Substitutions in a minibinder against glycine cleavage system H protein

A glutamate on a beta strand, beside a patch of valine and leucine side chains, marks this site on the target, the glycine cleavage system H protein from Actinomycetes. All structures and binding effects described here are model predictions, and experiments might show something different.

The target sequence was: MIPEELRYTDEHAWVATKTDVLVRVGVTEYAQQQYGEVAAVRLPEVGDRVEVGAAVGEVDADDTADLYAPVSGEVVAVNDAVAEQADLLNSDPYGEGWLYEVEVDDPDALEALLDADAYQSITAA

The starting design, a two-helix minibinder, was: SRRKRRIIDDIYDLINWLIYLIKRLIRTIKAGLSPENKKEIAKTYDLIVRAIIQIKDLIKELLQ

Computed backbone of the complex, before any changes:
């Protein structure tokens, strides 16, 4: 499943726009399936600076996988529920399994993200 | 309804962000008026105003 209203990276992050500068970030269903059952998630902290393409967290599943920031900005919220219970990521990666929110430095950076069709092409190959 | 639930969720997100922005504004003012802090104060104030306007618009939409 690849929701049409979201934006994506080739590192399998999804981005939901809440405002022109406030975005929510998670991992796609495809990524969750590649990880296997996720046992733990290490999230950034509120107040942290994140830079597009940099590792900002981890997923512990069959192996440890890095989480890469889809945009540059300041972390303004984290999903404490998924940090406490990683099963939310396994069962609902686009909903309750969201990871963190970013106040984006440059709203034009959102235009560089992949739409659903472009992301589907990446996962289909 | 799914539309009303989405609007309510967006309002919650914006209110939480507004609270964060207010705390950031207070913290930055207390840290002093360096050039970096002055820029941060101005940015944060602008975002507070914009968040309030957007919350108002979402509440108005919810009540229709």
């Amino acid at each position: 499943m690849i929701p049409e209203e979201l934006r994506y990276t080739d590192e399998h992050a999804w981005v939901a726009t809440k405002t022109d500068v406030l975005v929510r970030v998670g991992v796609t269903e495809y990524a969750q399936q590649q990880y296997g059952e996720v046992a733990a998630v290490r999230l950034p902290e509120v107040g942290d600076r994140v830079e597009v393409g940099a590792a900002v967290g981890e997923v512990d599943a069959d192996d440890t996988a890095d989480l890469y920031a889809p945009v540059s900005g300041e972390v303004v919220a984290v999903n404490d529920a998924v940090a406490e219970q990683a099963d939310l990521l396994n069962s609902d990666p686009y909903g309750e399994g969201w990871l963190y929110e970013v106040e984006v430095d440059d709203p034009d950076a959102l235009e560089a993200l992949l739409d659903a069709d472009a992301y589907q092409s990446i996962t289909a190959a | 309804s799914r539309r009303k639930r989405r609007i309510i969720d967006d309002i919650y997100d914006l209110i939480n962000w507004l609270i964060y922005l207010i705390k950031r504004l207070i913290r930055t003012i207390k840290a002093g008026l360096s050039p970096e802090n002055k820029k941060e104060i101005a940015k944060t104030y602008d975002l507070i105003v914009r968040a309030i306007i957007q919350i108002k618009d979402l509440i108005k939409e919810l009540l229709q």

That glutamate, target E103, met both binder helices. Each trial made substitutions in the binder and was compared with the running best, initially the starting design.

The first trial was Y20R+R50S. Y20, on helix 1, lay against target V46, E74 and V76 and hydrogen-bonded to E74, while R50, on helix 2, formed a salt bridge with target D20. The variant's predicted affinity decreased sharply. No reliable binding arrangement emerged, possibly because an aromatic ring and a charge pair were removed together.

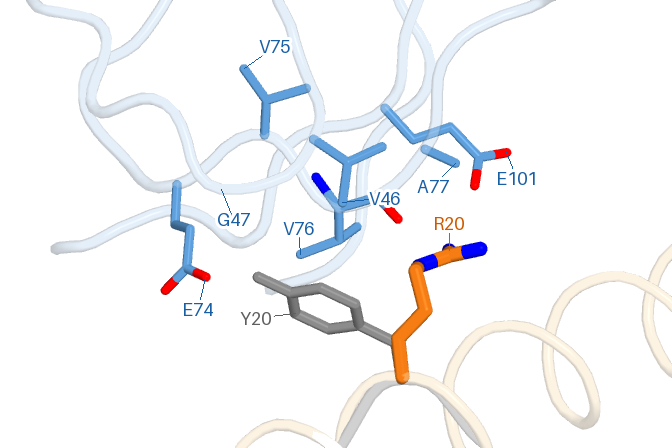
Y20R overlaid on the earlier pose near target V46, E74 and V76, with the old side chain gray, the new one orange and target residues blue. Each close-up shows one of several predicted models, with close polar atoms joined by dashes; the text follows the consensus of the predictions, so the two can differ.

Next came L14T+Y20V+R24N, all on helix 1. Besides Y20, this changed L14, which grazed target T19 and L22, and binder R24, which paired with target E74 and E103. Relative to the running best, modelled affinity was greatly lowered, and the binder could not be placed with confidence. Valine probably lacked the ring's reach, and neutral asparagine could not replace the salt bridges.

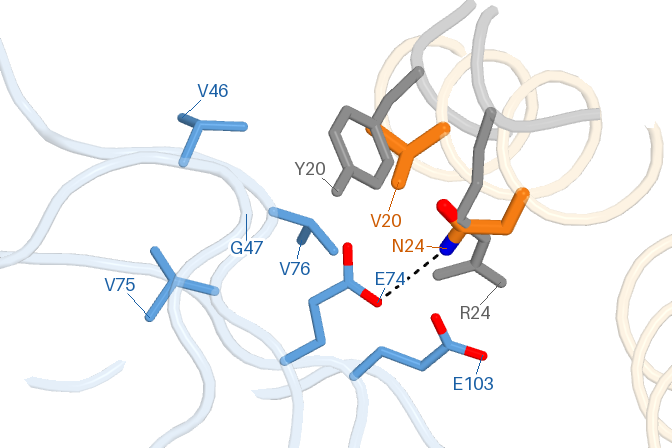
Y20V and R24N near target V46, E74, V76 and E103.

K43P+L47A changed two helix 2 residues that met target E103, K43 through a salt bridge and L47 through packing. Carrying them, the modelled complex appeared far less stable than the running best, and its geometry was uncertain. Proline may have distorted the helix as well as removing a charge, while alanine offered little packing surface.

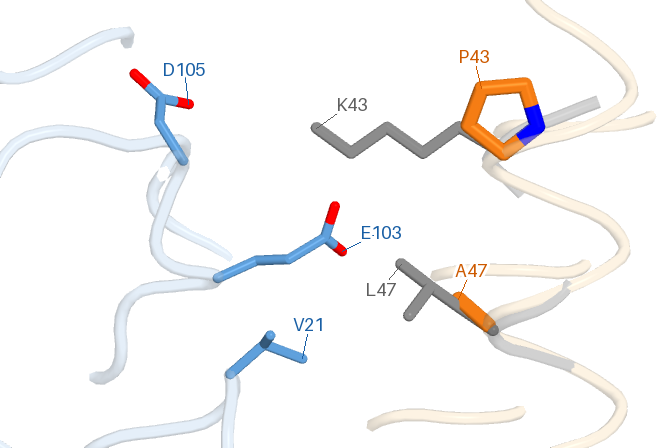
K43P and L47A overlaid on the earlier pose near target V21 and E103.

In D10N+L21I+K43L, the original D10 paired with target K18, L21 brushed target E103, and K43 paired with that same glutamate. The variant's predicted affinity decreased. N10 hydrogen-bonded to target K18 and I21 kept its glancing contact, but L43 had no lasting partner. Losing a positive charge beside the glutamate was a plausible cause, though it was not tested alone.

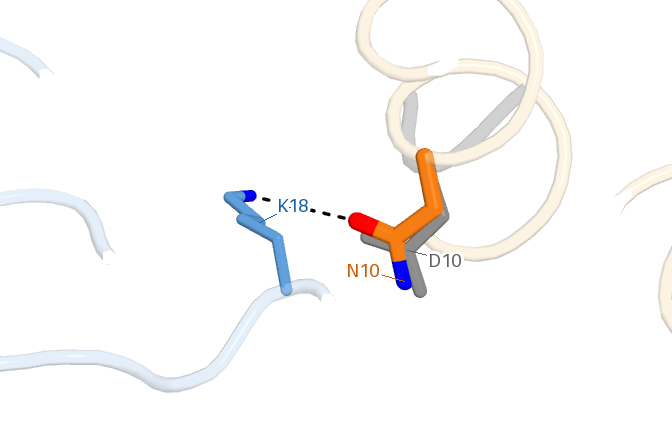
D10N beside target K18.

L14S+W17R+Q54S included W17 on helix 1, which covered target T19, V21, L22, V76 and E103 and hydrogen-bonded to the last. L14 lay at the fringe, and Q54 rested on target T19. Against the running best, computed affinity was lowered by a wide margin, with no dependable placement. Charged arginine was probably a poor match for the largely nonpolar patch under the tryptophan.

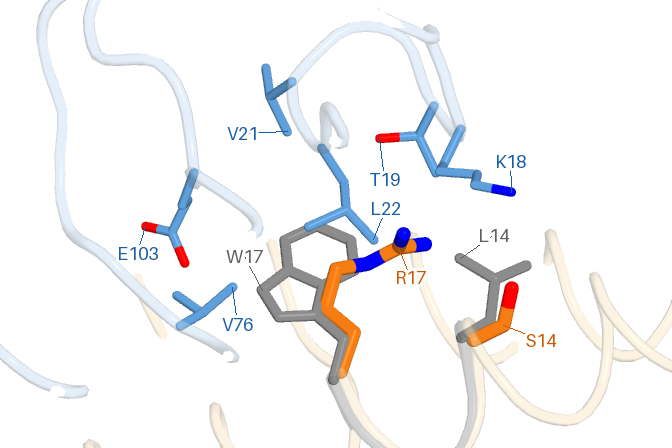
W17R and L14S overlaid on the earlier pose near target T19, L22, V76 and E103.

W17K+E40R+K43H replaced the same tryptophan, the lysine paired with target E103, and E40, which sat near the like charge of target E74. With these substitutions, the predicted complex appeared much less stable and had no well-defined arrangement. Any benefit from reversing the charge at binder position 40 was presumably outweighed by losing the ring and the salt bridge.

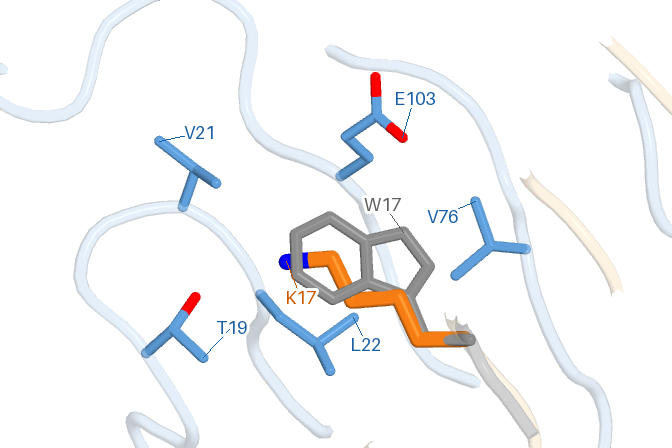
W17K overlaid on the earlier pose near target L22, V76 and E103.

D9S+W17Y+P35A changed the tryptophan on the nonpolar patch along with D9 and P35, neither of which had a steady target contact. The variant's predicted affinity increased, and it became the running best. Y17 still lay against target L22, V76 and E103 and kept the hydrogen bond, but no longer reached target T19 or V21. Binder Q54 also stopped packing against target T19. Tyrosine seemed to preserve the useful chemistry, a ring bearing a hydrogen-bond donor, although the contacts did not explain the gain.

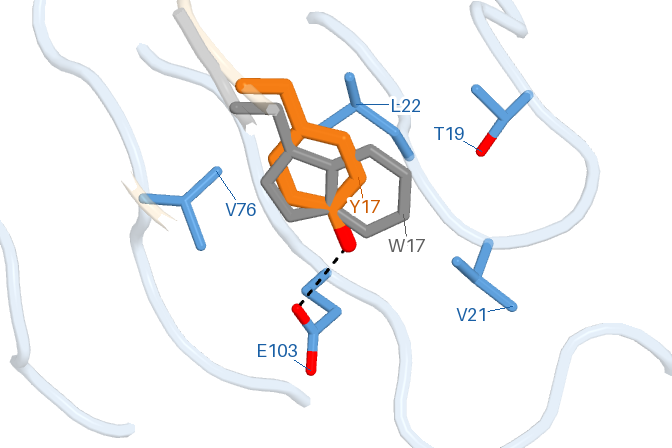
W17Y among target T19, V21, L22, V76 and E103.

L14V+Y17K+Q54S replaced that new tyrosine, together with L14, now skimming target K18 and T19, and Q54, now hydrogen-bonded to the backbone of target K18. Relative to the running best, expected affinity was severely lowered, and no trustworthy complex emerged. As in the earlier trials at binder position 17, a flexible, charged chain seemed unable to stand in for a ring, even with target E103 nearby.

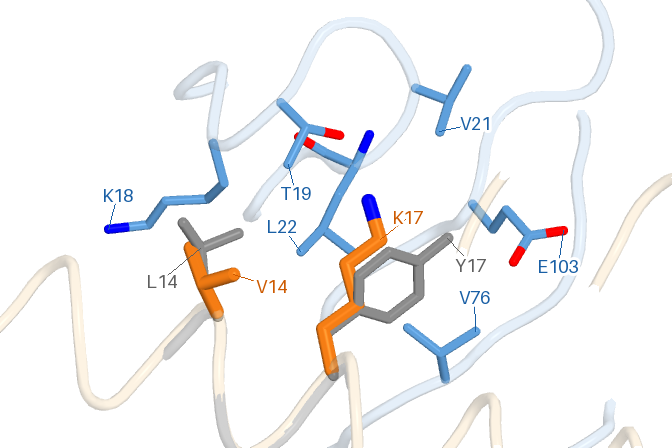
Y17K and L14V overlaid on the earlier pose near target K18, L22, V76 and E103.

R2E+R50K altered R2, which had no regular target partner, and R50, which paired with target D20. Carrying both, the modelled complex appeared more stable than the running best, and they were carried forward. K50 kept the salt bridge, and E2 made no steady contact. Either basic side chain seemed to suit the aspartate, but the unchanged contacts left the improvement unexplained.

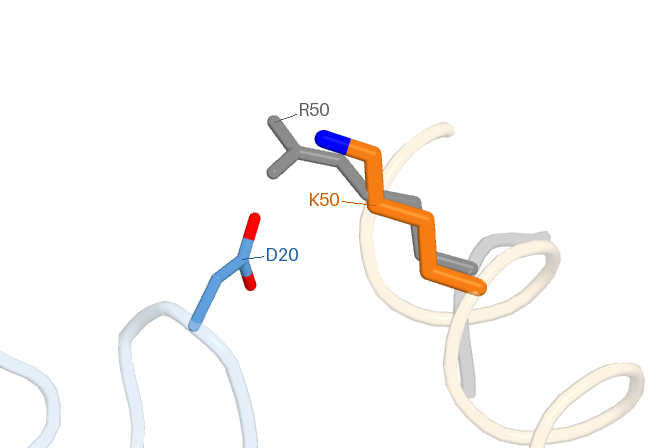
R50K beside target D20.

Y20D+R24K+K50N changed the ring over target V46 and V76, the arginine between target E74 and E103, and the lysine at target D20. The variant's computed affinity decreased steeply, leaving its position on the target uncertain. Aspartate probably gave up nonpolar packing while bringing a negative charge toward target E74, and asparagine could not keep the lysine's salt bridge.

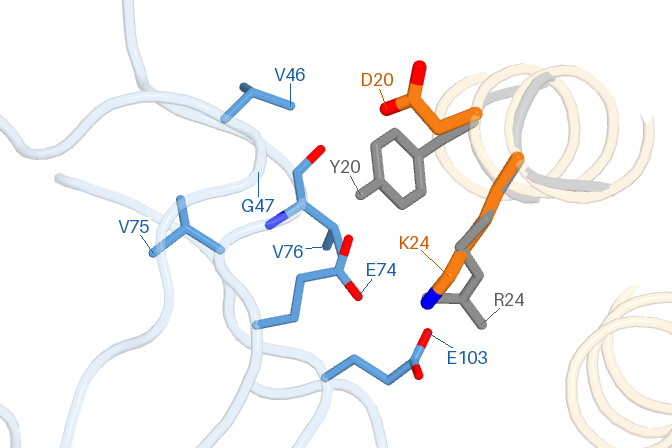
Y20D and R24K overlaid on the earlier pose near target V46, E74, V76 and E103.

K39A+Y45I involved two helix 2 residues without lasting target contacts. Predicted affinity was neither clearly raised nor lowered, so the running best stood. Neither new side chain engaged the target, which likely explained the tolerance.

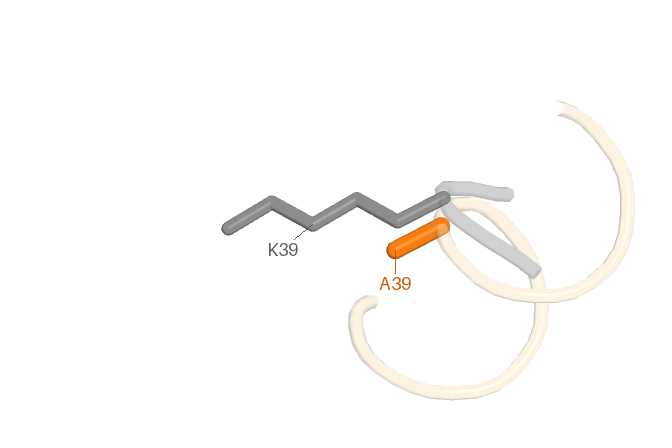
K39A, with no target residue close enough to be drawn.

Y20L+R24S+K50E returned to the binder residues facing target E74, its neighbouring valines, E103 and D20. With this set, the computed complex appeared far less stable, and no convincing placement was found. Leucine was nonpolar but lacked tyrosine's flat ring and hydroxyl. Serine removed a positive charge, and E50 may have repelled target D20, so any of the three could have contributed.

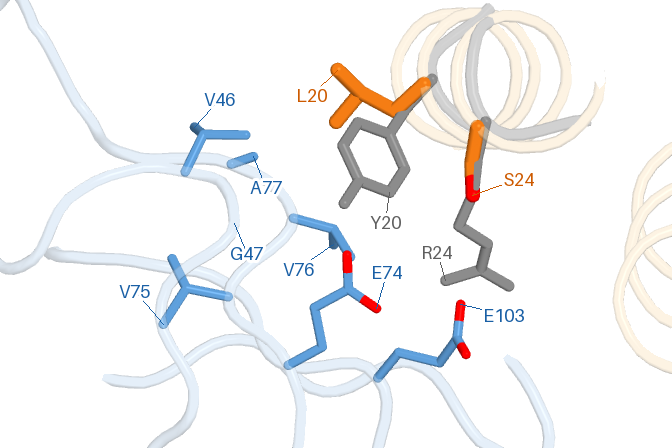
Y20L and R24S overlaid on the earlier pose near target V46, E74, V76 and E103.

In D10E+K23G+K38R, only D10 had held a steady contact, its salt bridge to target K18. The variant's modelled affinity increased, making it the running best. None of the three new residues touched the target consistently, so the contacts did not account for the gain. The lost bridge was apparently dispensable, perhaps because binder D13 also paired with target K18.

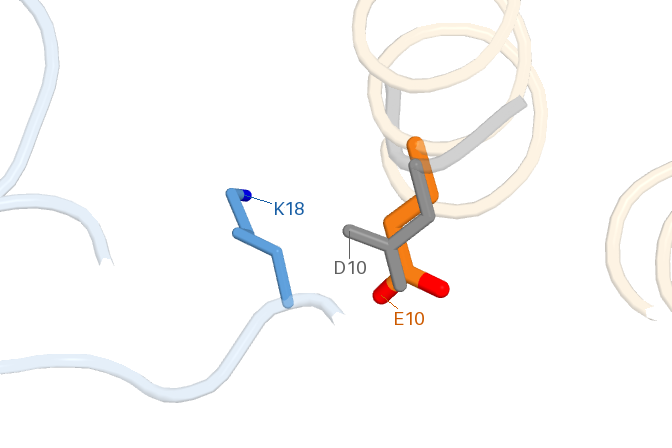
D10E near target K18.

L33M+A51V changed a loop residue and a helix 2 residue, neither in regular contact with the target. Relative to the running best, expected affinity was about unchanged, and the pair was not kept. M33 and V51 also found no target partner, suggesting that modest nonpolar changes mattered little there.

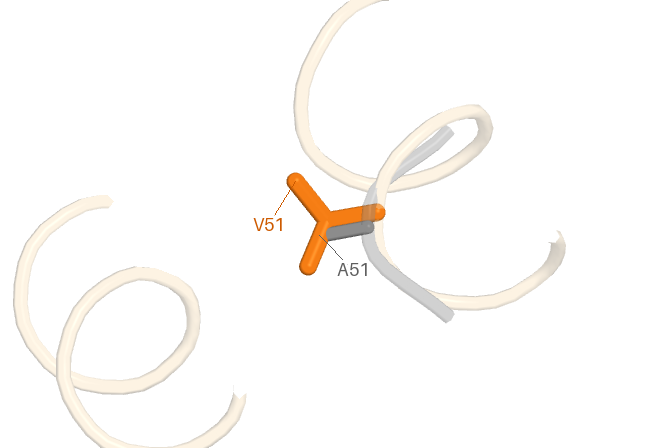
A51V, with no target residue near enough to be shown.

E40Q+L47Q replaced the glutamate near target E74 and the leucine now lying against target V21 and E103. Carrying these, the predicted complex appeared less stable than the running best. Q40 only grazed target E74, while Q47 kept its contact with target V21 but lost E103. Poorer packing by the polar glutamine at position 47 may have outweighed any relief of charge repulsion.

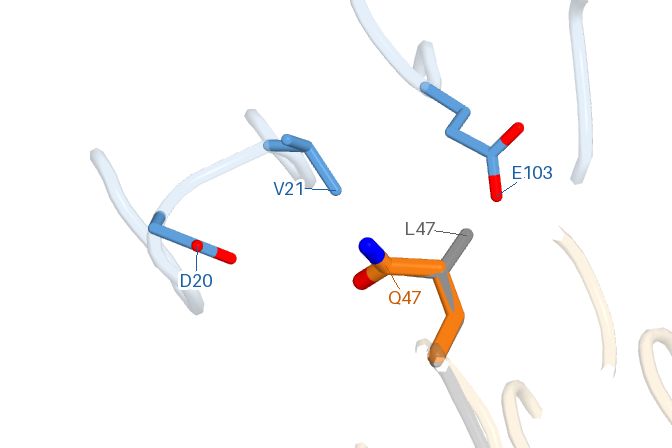
L47Q near target D20, V21 and E103.

In D13A+R24K+K43Y, the original D13 formed salt bridges with target K18 and target R24, close to the like charge of target E101. The binder's own R24 paired with target E74 and E103, and K43 with the latter. The variant's predicted affinity decreased greatly, with no reliable binding geometry. Removing charges on both helices probably cost several salt bridges, and lysine may not have spanned two glutamates as arginine did.

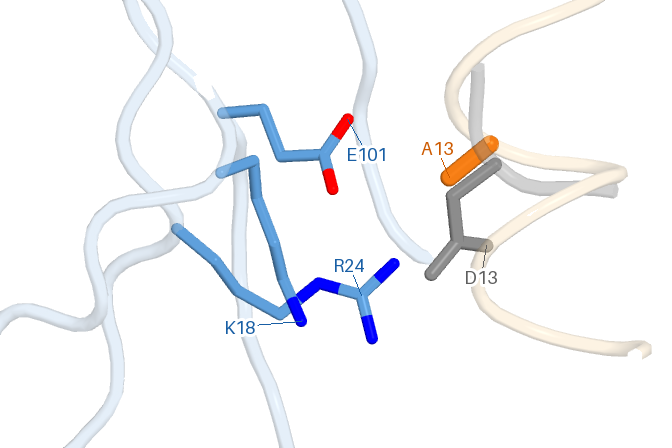
D13A near target K18, R24 and E101.

The best design overall carried R2E+D9S+D10E+W17Y+K23G+P35A+K38R+R50K and was predicted to bind far better than the start, through a confidently modelled interface.

Its sequence was: SERKRRIISEIYDLINYLIYLIGRLIRTIKAGLSAENRKEIAKTYDLIVKAIIQIKDLIKELLQ

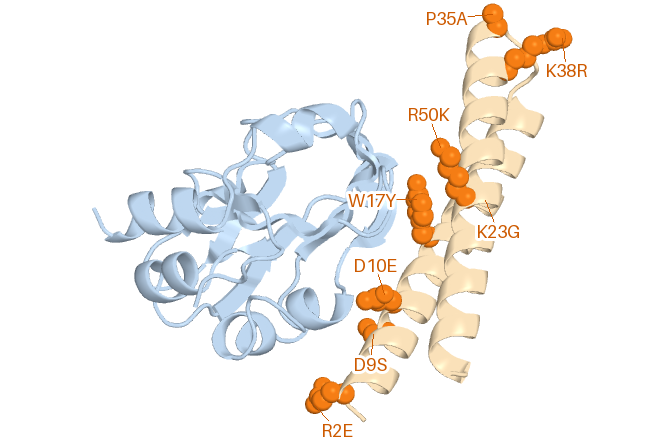
The whole final complex, with the target pale blue, the binder pale orange and side chains that differ from the start as orange spheres.

The predictions favored two aromatic hydrogen-bond donors on binder helix 1: Y17 over target L22 and V76, bonding to target E103, and Y20 over target V46 and V76, bonding to target E74. Around these rings they favored complementary charges, with binder R24 between those two glutamates, K43 at target E103, a basic residue at position 50 facing target D20, and D13 facing target K18 and R24. Nonpolar binder L47 added packing against target V21 and E103.

Because substitutions always came in groups, these individual roles remained inferences. The predictions disfavored designs that traded either ring for a charged or aliphatic side chain, stripped away those charge partners, made position 47 small or polar, or put proline at position 43. Binder positions without steady target contacts generally appeared to allow more freedom.